Biochemist: The target is a DUF6233 domain-containing protein from an unclassified Streptomyces: MSGSEPAMPSRLELLRFLRRYLLNELARVDGWIQQETLRDEGRRGAHLRATRAAERPWWLHHEDGKPVRLHASGCFFISRHDTGGACTRREALEALAQGAEACSGCRPDTDLGVE

The starting binder is a nanobody: QVQLQESGGGLVQAGGSLRLSCAASGSDYSLIIAGWYRQAPGKEREQVAGIKDYDDTRYADSVKGRFTISRDNDTVYLQMNSLKPEDTAVYYCAAEVRSKYSRSPGSIYWGQGTQVTVSS

This is the structural model for those sequences.
């Protein structure tokens, strides 16, 4: 029967090597897909947060439970020690009607269309 | 009757420096939050820098690294370095000012402005 042959890789051995190589390359591509998926999810999350913040673009300073000053959200004249919170357009207009001062730095009264 | 007094404006060559100062009139008042704003002809007023307390500072992107805001009790400073022609504007101080003898919330006051002109 068969004699001694040179030590050449068999077709099966070459195919098994190729399969292992392709699996390694596939794993690399799967890693890149995962990174891009996380980036896309991060952009969508940031967009949703920006949309919800736009619903409360005003900030209302209270003292002793009474509104004292209205700001646009992010106004520099909001002290970290001020008591208050983000509010809707309706809440902002109600505060001005109750006598709250419109901040002269961010002029929320102009943006609300009141004088 | 609180008034804010700006000083330190003037004409300077590009690359030069100026230091603006702002103080509330009278010894009966304290600055709580202060900032510098500027307005060039035909443009809207923009915030340049602000300071809360003694170390909570903010800067417009266009001046970061070149301008430094600071305060010494009731005086607020803006150190402007590496000035460019596009920094030419009227600079206004704005501050929330509170009486030293009252616990009432402070009010926001504006200075009259000081001209800064940067020649090329």
């Amino acid at each position: 029967m068969s004699g001694s042959e040179p030590a050449m890789p068999s077709r099966l051995e070459l195919l098994r090597f190729l399969r292992r190589y392709l699996l390694n390359e596939l794993a690399r591509v799967d890693g890149w897909i995962q990174q891009e998926t996380l980036r896309d999810e991060g952009r969508r999350g940031a967009h949703l947060r920006a949309t919800r913040a736009a619903e409360r673009p005003w900030w209302l300073h209270h003292e002793d439970g009474k509104p004292v000053r209205l700001h646009a959200s992010g106004c520099f004249f909001i002290s970290r020690h001020d008591t208050g919170g983000a509010c809707t357009r309706r809440e902002a207009l109600e505060a001005l009607a109750q006598g709250a001062e419109a901040c002269s730095g961010c002029r929320p009264d102009t943006d609300l269309g009141v004088e | 009757q609180v008034q804010l007094q700006e000083s330190g404006g003037g004409l300077v060559q590009a690359g030069g420096s100026l230091r603006l100062s702002c103080a509330a009139s009278g010894s009966d008042y304290s600055l709580i939050i202060a900032g510098w704003y500027r307005q060039a002809p035909g443009k809207e007023r923009e915030q340049v820098a602000g300071i809360k307390d003694y170390d909570d500072t903010r800067y417009a992107d266009s001046v970061k690294g070149r301008f430094t805001i600071s305060r010494d009790n009731d005086t607020v400073y803006l150190q402007m370095n590496s000035l460019k022609p596009e920094d030419t504007a009227v600079y206004y101080c704005a501050a929330e000012v509170r009486s030293k003898y009252s616990r009432s919330p402070g009010s926001i006051y504006w200075g009259q402005g000081t001209q800064v002109t940067v020649s090329s």

Where do they meet?

Structural biologist: The site combines target strand residues His61, Glu63, Val68 and Arg69 with a loop from Gly74 to Asp82, carrying Phe76 and Phe77, and another around Ser104. Numbering runs sequentially along each chain, without an antibody scheme. All structures and outcomes here are computed, not measured. Each round modifies the best design so far, the template.

Biochemist: What is the expected outcome of P105L?

Structural biologist: Likely comparable to the template, so proline stays. In CDR3, Pro105 rests against target Glu63. Leucine also reaches target His61, Val68 and Arg69, but the wider contact brings no evident benefit.

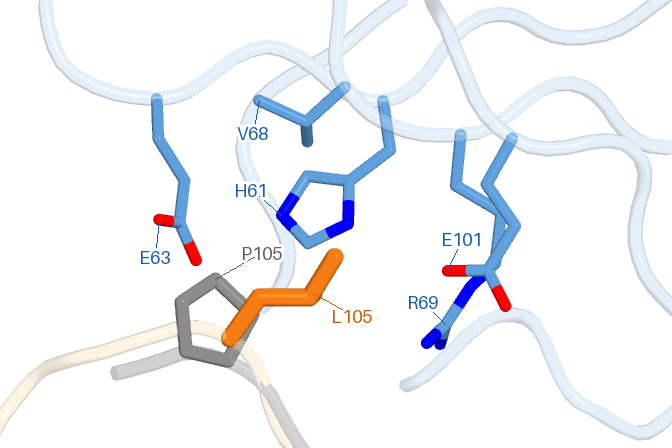
P105L, old side chain gray and new orange, with target His61, Glu63, Val68 and Arg69 in blue. The close-ups each come from a single predicted structure, whose polar contacts are dashed; the text goes by what most predictions agree on, which may be fewer bonds.

Biochemist: Is K52F harmful or helpful?

Structural biologist: Very helpful, by prediction, and it becomes the template. In CDR2, Lys52 hydrogen-bonds to the backbone of target Phe76 and Ile78, whereas phenylalanine lies against target Ser79 and His81. Binder Gln47 gains hydrogen bonds to the target backbone, though binder Asp53 loses its salt bridge to target Arg80. A flat ring may let this loop settle better against the binder.

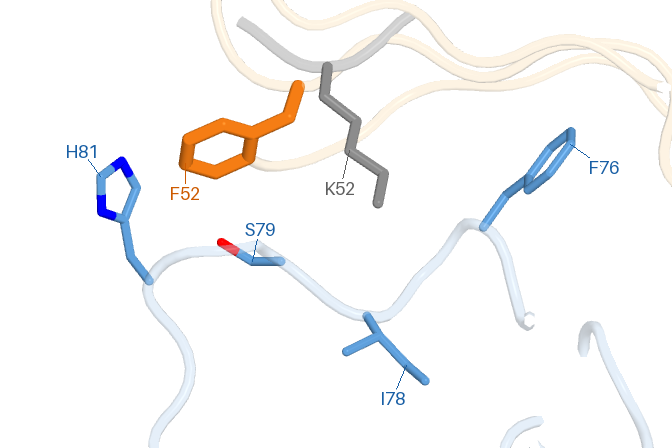
K52F with target Phe76, Ile78, Ser79 and His81.

Biochemist: Could you say whether A95G is favourable for binding?

Structural biologist: No, it is predicted to be strongly unfavourable. Ala95 in CDR3 only grazes target Phe77, yet the glycine variant has no reliable placement on the target. That contact hardly explains it; glycine may loosen the base of CDR3.

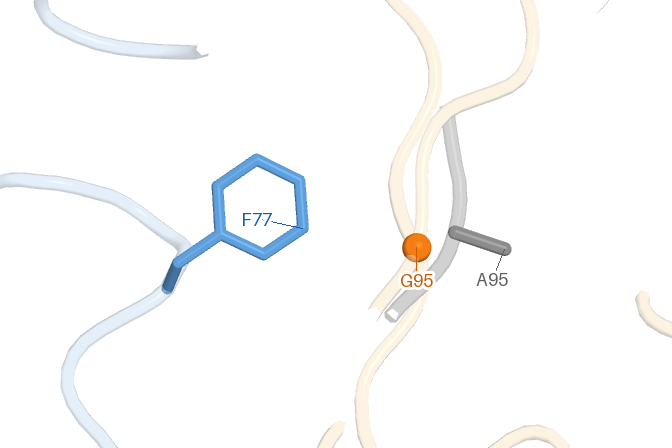
A95G beside target Phe77.

Biochemist: Is G106R an upgrade?

Structural biologist: No, more of a predicted sidegrade, and it isn't kept. Either CDR3 residue hydrogen-bonds through its backbone to target Arg69. Arginine adds a salt bridge to target Asp82 but puts positive charge near that same Arg69, and binder Arg103 loses its bridge to target Asp64. These effects plausibly cancel.

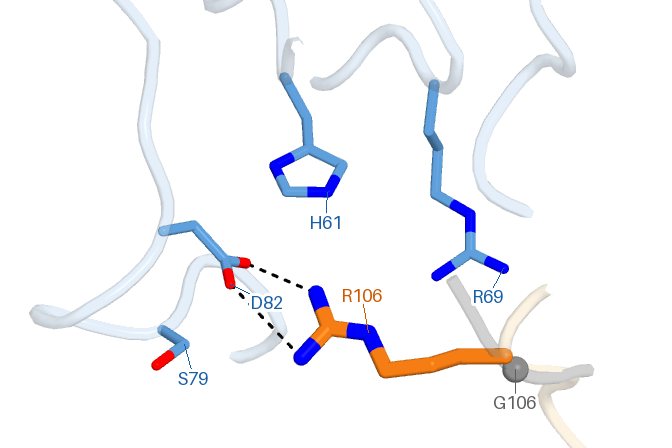
G106R with target His61, Arg69, Ser79 and Asp82.

Biochemist: What should we expect from A94V with R98Y?

Structural biologist: Likely impaired relative to the template. Both sit in CDR3. Valine keeps alanine's contact with target Phe77, but tyrosine gives up Arg98's salt bridge to target Glu63 and finds no lasting partner. Losing the charge pair may be the cost, though neither replacement is isolated.

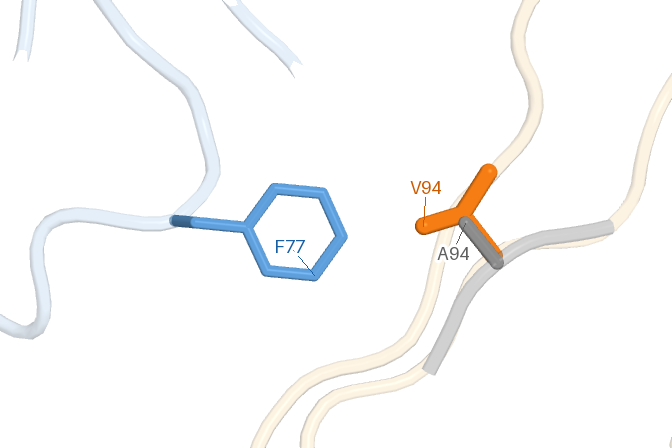
A94V beside target Phe77.

Biochemist: Do E96M and I108N together harm or help?

Structural biologist: They harm badly, the prediction says. In the template's CDR3, Glu96 forms a salt bridge with target Arg69, and Ile108 nestles against target Arg69 and Phe77. The pair removes both a charge and a hydrophobic surface there, and no convincing complex emerges.

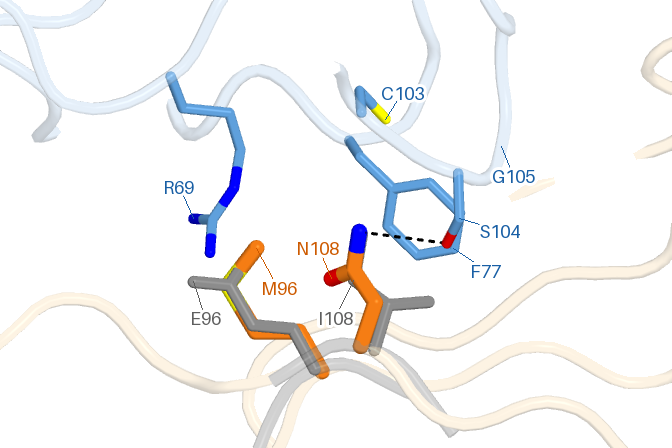
I108N and E96M with target Arg69, Phe77 and Cys103 to Gly105.

Biochemist: Would I33Y with E96F be favourable?

Structural biologist: No, strongly unfavourable as modelled. Ile33 in CDR1 touches target Phe77 and Ser79, while binder Glu96 pairs with target Arg69. With aromatics at both, the binder's position becomes uncertain. Crowding, the missing charge or both could be responsible.

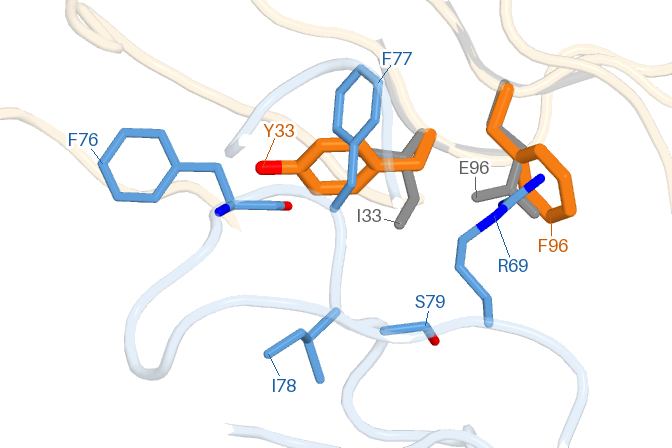
I33Y and E96F laid onto the earlier design's pose, with target Arg69, Phe77 and Ser79.

Biochemist: Is G35I with Y54E an upgrade?

Structural biologist: Yes, a predicted upgrade, and both enter the template. Gly35 in CDR1 makes no consistent contact, whereas isoleucine meets target Phe76 and Phe77. Position 54 in CDR2 has no steady partner before or after. Hydrophobic filling beside the two rings is the natural inference, but the pairing prevents assigning credit.

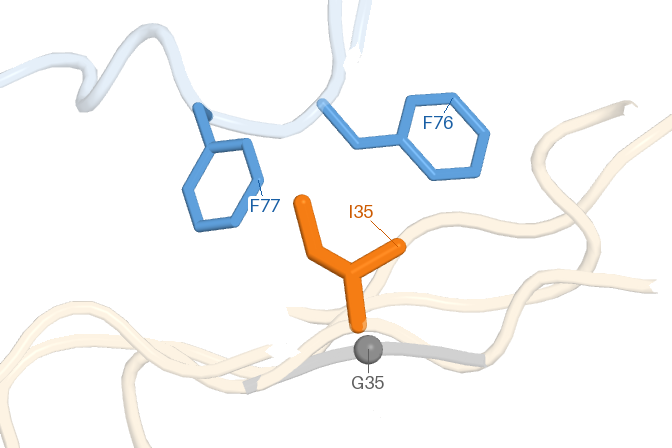
G35I with target Phe76 and Phe77.

Biochemist: How should I33K with F52R compare?

Structural biologist: Binding is expected to be impaired. Lys33 keeps isoleucine's contact with target Phe77, adding a hydrogen bond to its backbone and a salt bridge to target Asp82. Where Phe52 now just brushes target Ser79, arginine bonds to the backbone of target Phe76 and Ile78, as the original lysine does. However, binder Tyr37 loses target Phe77 and Gly105, so the new polar contacts may come at the expense of framework packing.

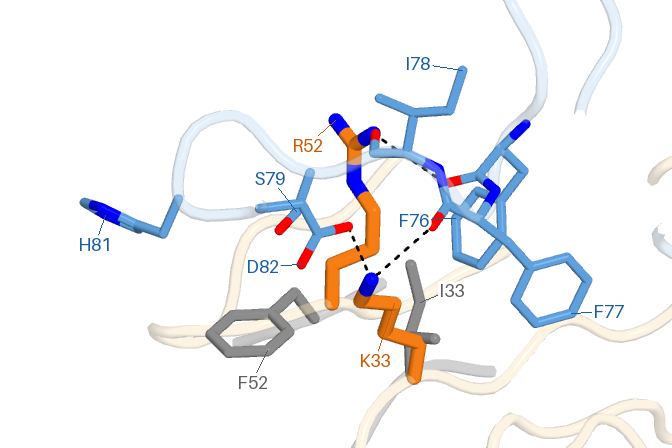
F52R and I33K with target Phe76, Phe77, Ile78 and Asp82.

Biochemist: Is R58P harmful or helpful?

Structural biologist: Very harmful, going by the prediction. Arg58 in CDR2 lies against target Phe76 and hydrogen-bonds to the target backbone there and at Ile78. Proline cannot donate those bonds and may distort the binder's own backbone. The variant finds no dependable docking position.

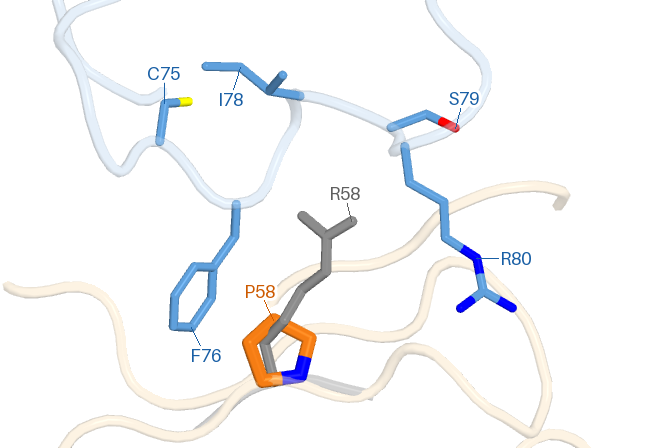
R58P laid onto the earlier design's pose, with target Cys75, Phe76 and Ile78.

Biochemist: Are F52Y and S104N a favourable combination?

Structural biologist: Predicted neutral, so the template stands. Tyr52 rests on target Ser79 and His81, a fuller contact than phenylalanine's, while binder position 104 in CDR3 stays unengaged. Either aromatic ring seems acceptable at 52.

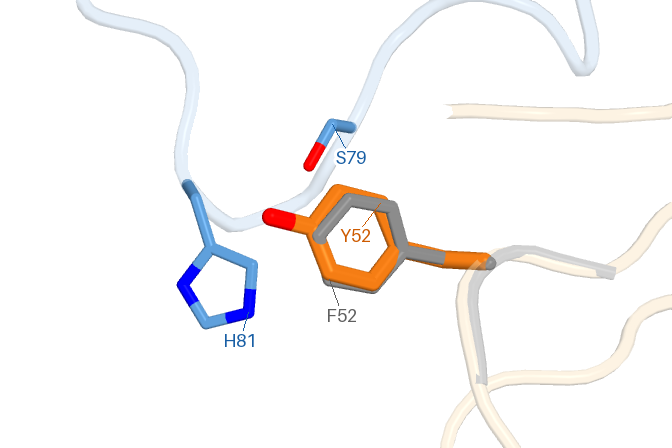
F52Y with target Ser79 and His81.

Biochemist: Is I33L with I108V an upgrade?

Structural biologist: No, a large predicted downgrade. Leu33 preserves the contact with target Phe77. Val108 also keeps that ring but, one carbon smaller than isoleucine, no longer reaches target Arg69. Such modest changes don't fully explain the drop; exact shape may matter here.

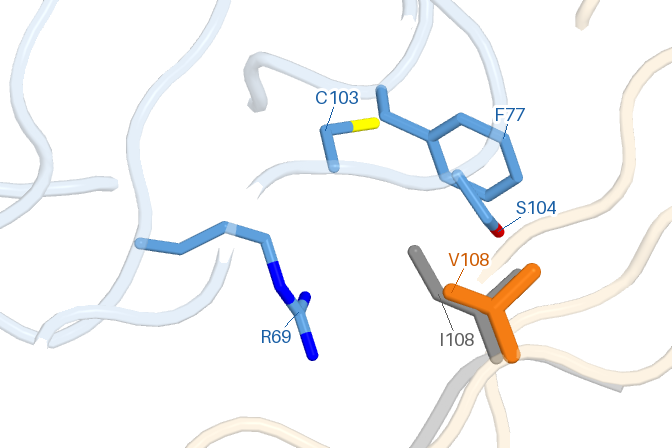
I108V with target Arg69, Phe77, Cys103 and Ser104.

Biochemist: What is the expected outcome of E96L?

Structural biologist: Likely severely impaired. The template's Glu96 both touches target Phe77 and pairs with target Arg69. Leucine is similar in size but uncharged, and no well-defined complex results. As a lone replacement, it suggests that the carboxylate matters.

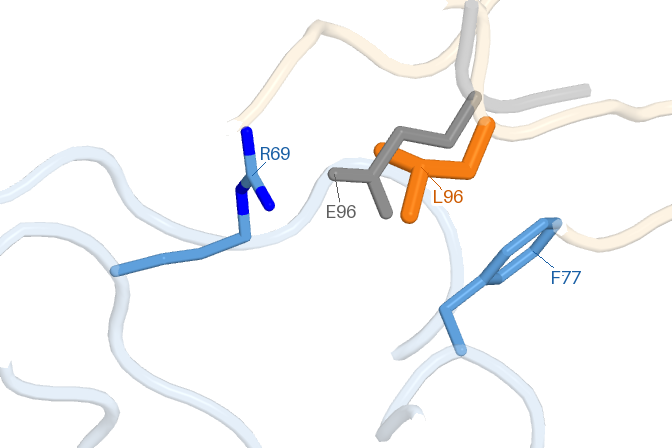
E96L with target Arg69 and Phe77.

Biochemist: Does A94F with P105H harm or help?

Structural biologist: It is predicted to do great harm. Binder Ala94 sits against target Phe77, and binder Pro105 against target Glu63; the variant cannot be placed with confidence. Phenylalanine may not fit alanine's space, although histidine could contribute.

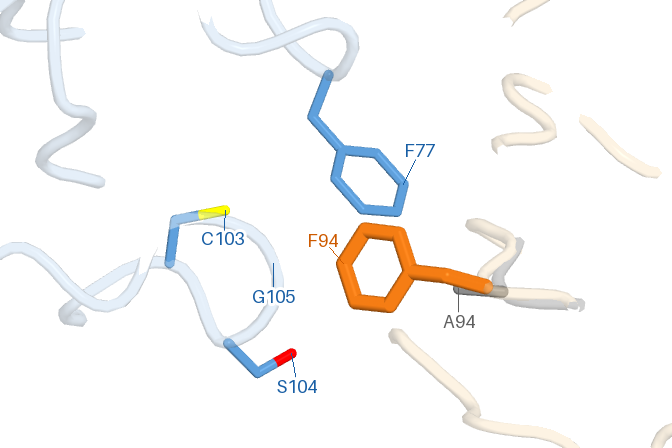
A94F laid onto the earlier design's pose, with target Phe77 and Cys103 to Gly105.

Biochemist: Could G50Y with A94L be favourable?

Structural biologist: No, the computed result is strongly unfavourable. Gly50 in CDR2 skims target Phe76, and binder Ala94 meets target Phe77. Enlarging both leaves no trustworthy binding arrangement, perhaps because the target's rings need that room.

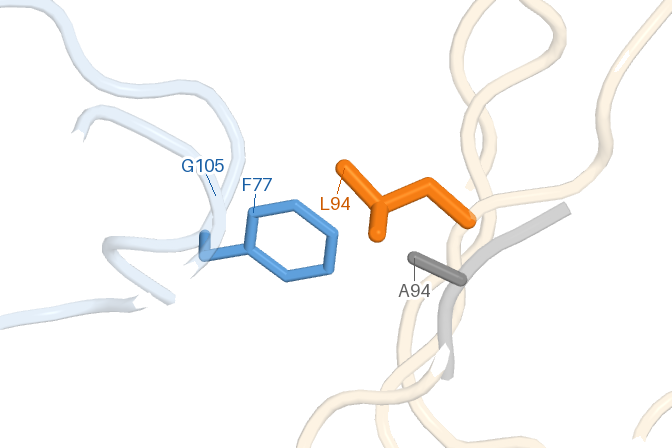
A94L with target Phe77 and Gly105.

Biochemist: Is I33K alone an upgrade?

Structural biologist: No, a steep predicted downgrade. Beyond isoleucine's packing, lysine again bonds to the backbone of target Phe77 and bridges to target Asp82. But framework Tyr37 loses target Gly105, framework Gln47 loses target Gly74 and Cys75, and binder Glu96 approaches the like-charged target Glu63. Those costs seem to outweigh the local gains.

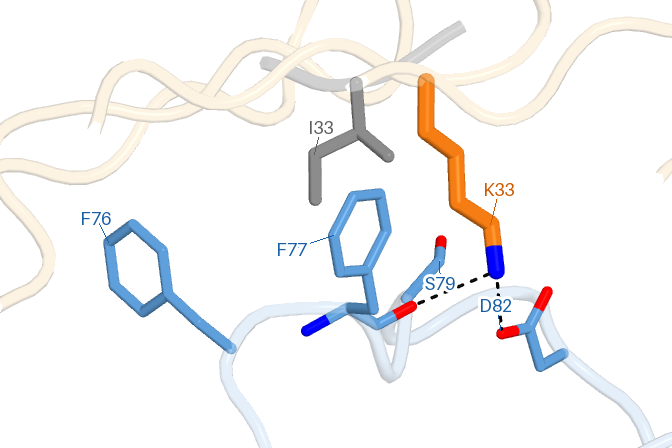
I33K with target Phe76, Phe77, Ser79 and Asp82.

Biochemist: What do you expect of E96A with S104I?

Structural biologist: Likely far poorer than the template. Ala96 still touches target Phe77 but cannot form the salt bridge to target Arg69, and binder residue 104 still has no regular partner. This fits a need for the acid at 96, without excluding a cost from isoleucine.

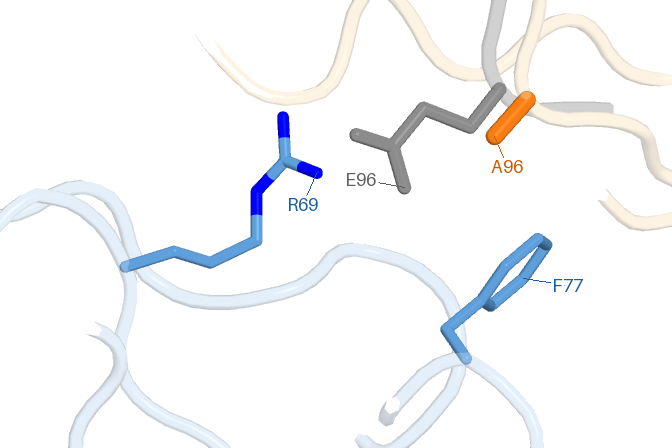
E96A with target Arg69 and Phe77.

Biochemist: Is I33K with D53E harmful or helpful?

Structural biologist: Helpful, according to the prediction, and both are kept. Lys33 makes its familiar bonds to target Phe77 and Asp82. In CDR2, Asp53 has no stable contact, but the longer glutamate hydrogen-bonds to target Ser79, lies against target His81 and bonds to it through the backbone, despite nearing the negative Asp82. Binder Glu54 and Asp56 also engage that histidine. Since I33K alone fares badly on the same template, D53E makes the difference here, perhaps by securing this end of the target loop. Its effect without lysine is unknown.

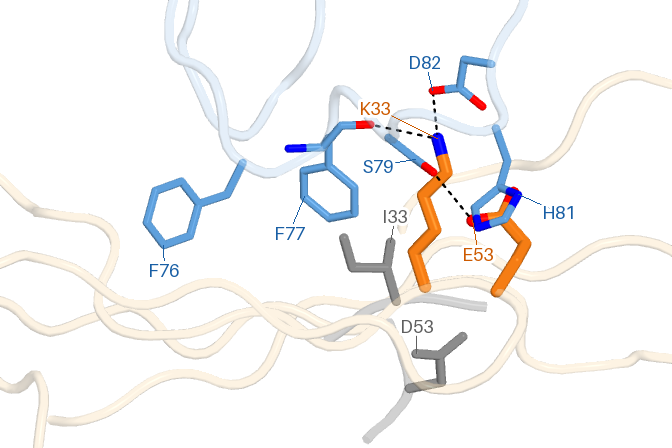
I33K and D53E with target Phe77, Ser79, His81 and Asp82.

Biochemist: Which design is best overall?

Structural biologist: The one carrying I33K, G35I, K52F, D53E and Y54E. It is predicted to be far better than the start, with moderate confidence in its interface. Its sequence is: QVQLQESGGGLVQAGGSLRLSCAASGSDYSLIKAIWYRQAPGKEREQVAGIFEEDDTRYADSVKGRFTISRDNDTVYLQMNSLKPEDTAVYYCAAEVRSKYSRSPGSIYWGQGTQVTVSS

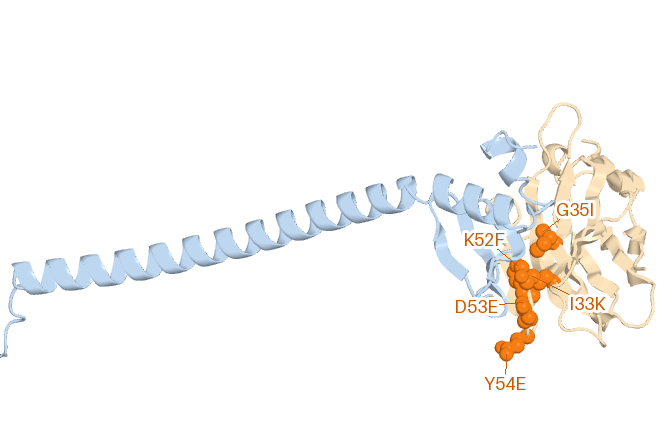
The final complex, target pale blue and binder pale orange, with side chains that differ from the start as orange spheres.

Biochemist: So what does this target want from a binder?

Structural biologist: The predictions favour a close fit around target Phe76 and Phe77, supplied by binder Ile35, Tyr37, Ala94 and Ile108, with binder Gln47 and Arg58 hydrogen-bonding to that loop's backbone. They favour glutamate at binder 96 opposite target Arg69, an aromatic ring at binder 52 and, less certainly, arginine at binder 98 opposite target Glu63. Binder Lys33 is favoured only alongside Glu53, where CDR2 engages target Ser79 and His81.

On the binder, they argue against removing the acid at 96, or putting glycine at 95 or proline at 58. Enlarging 50 or 94 and replacing Ile108 also look risky, though that evidence comes only from paired replacements. Even a new salt bridge can accompany a worse prediction when contacts elsewhere give way.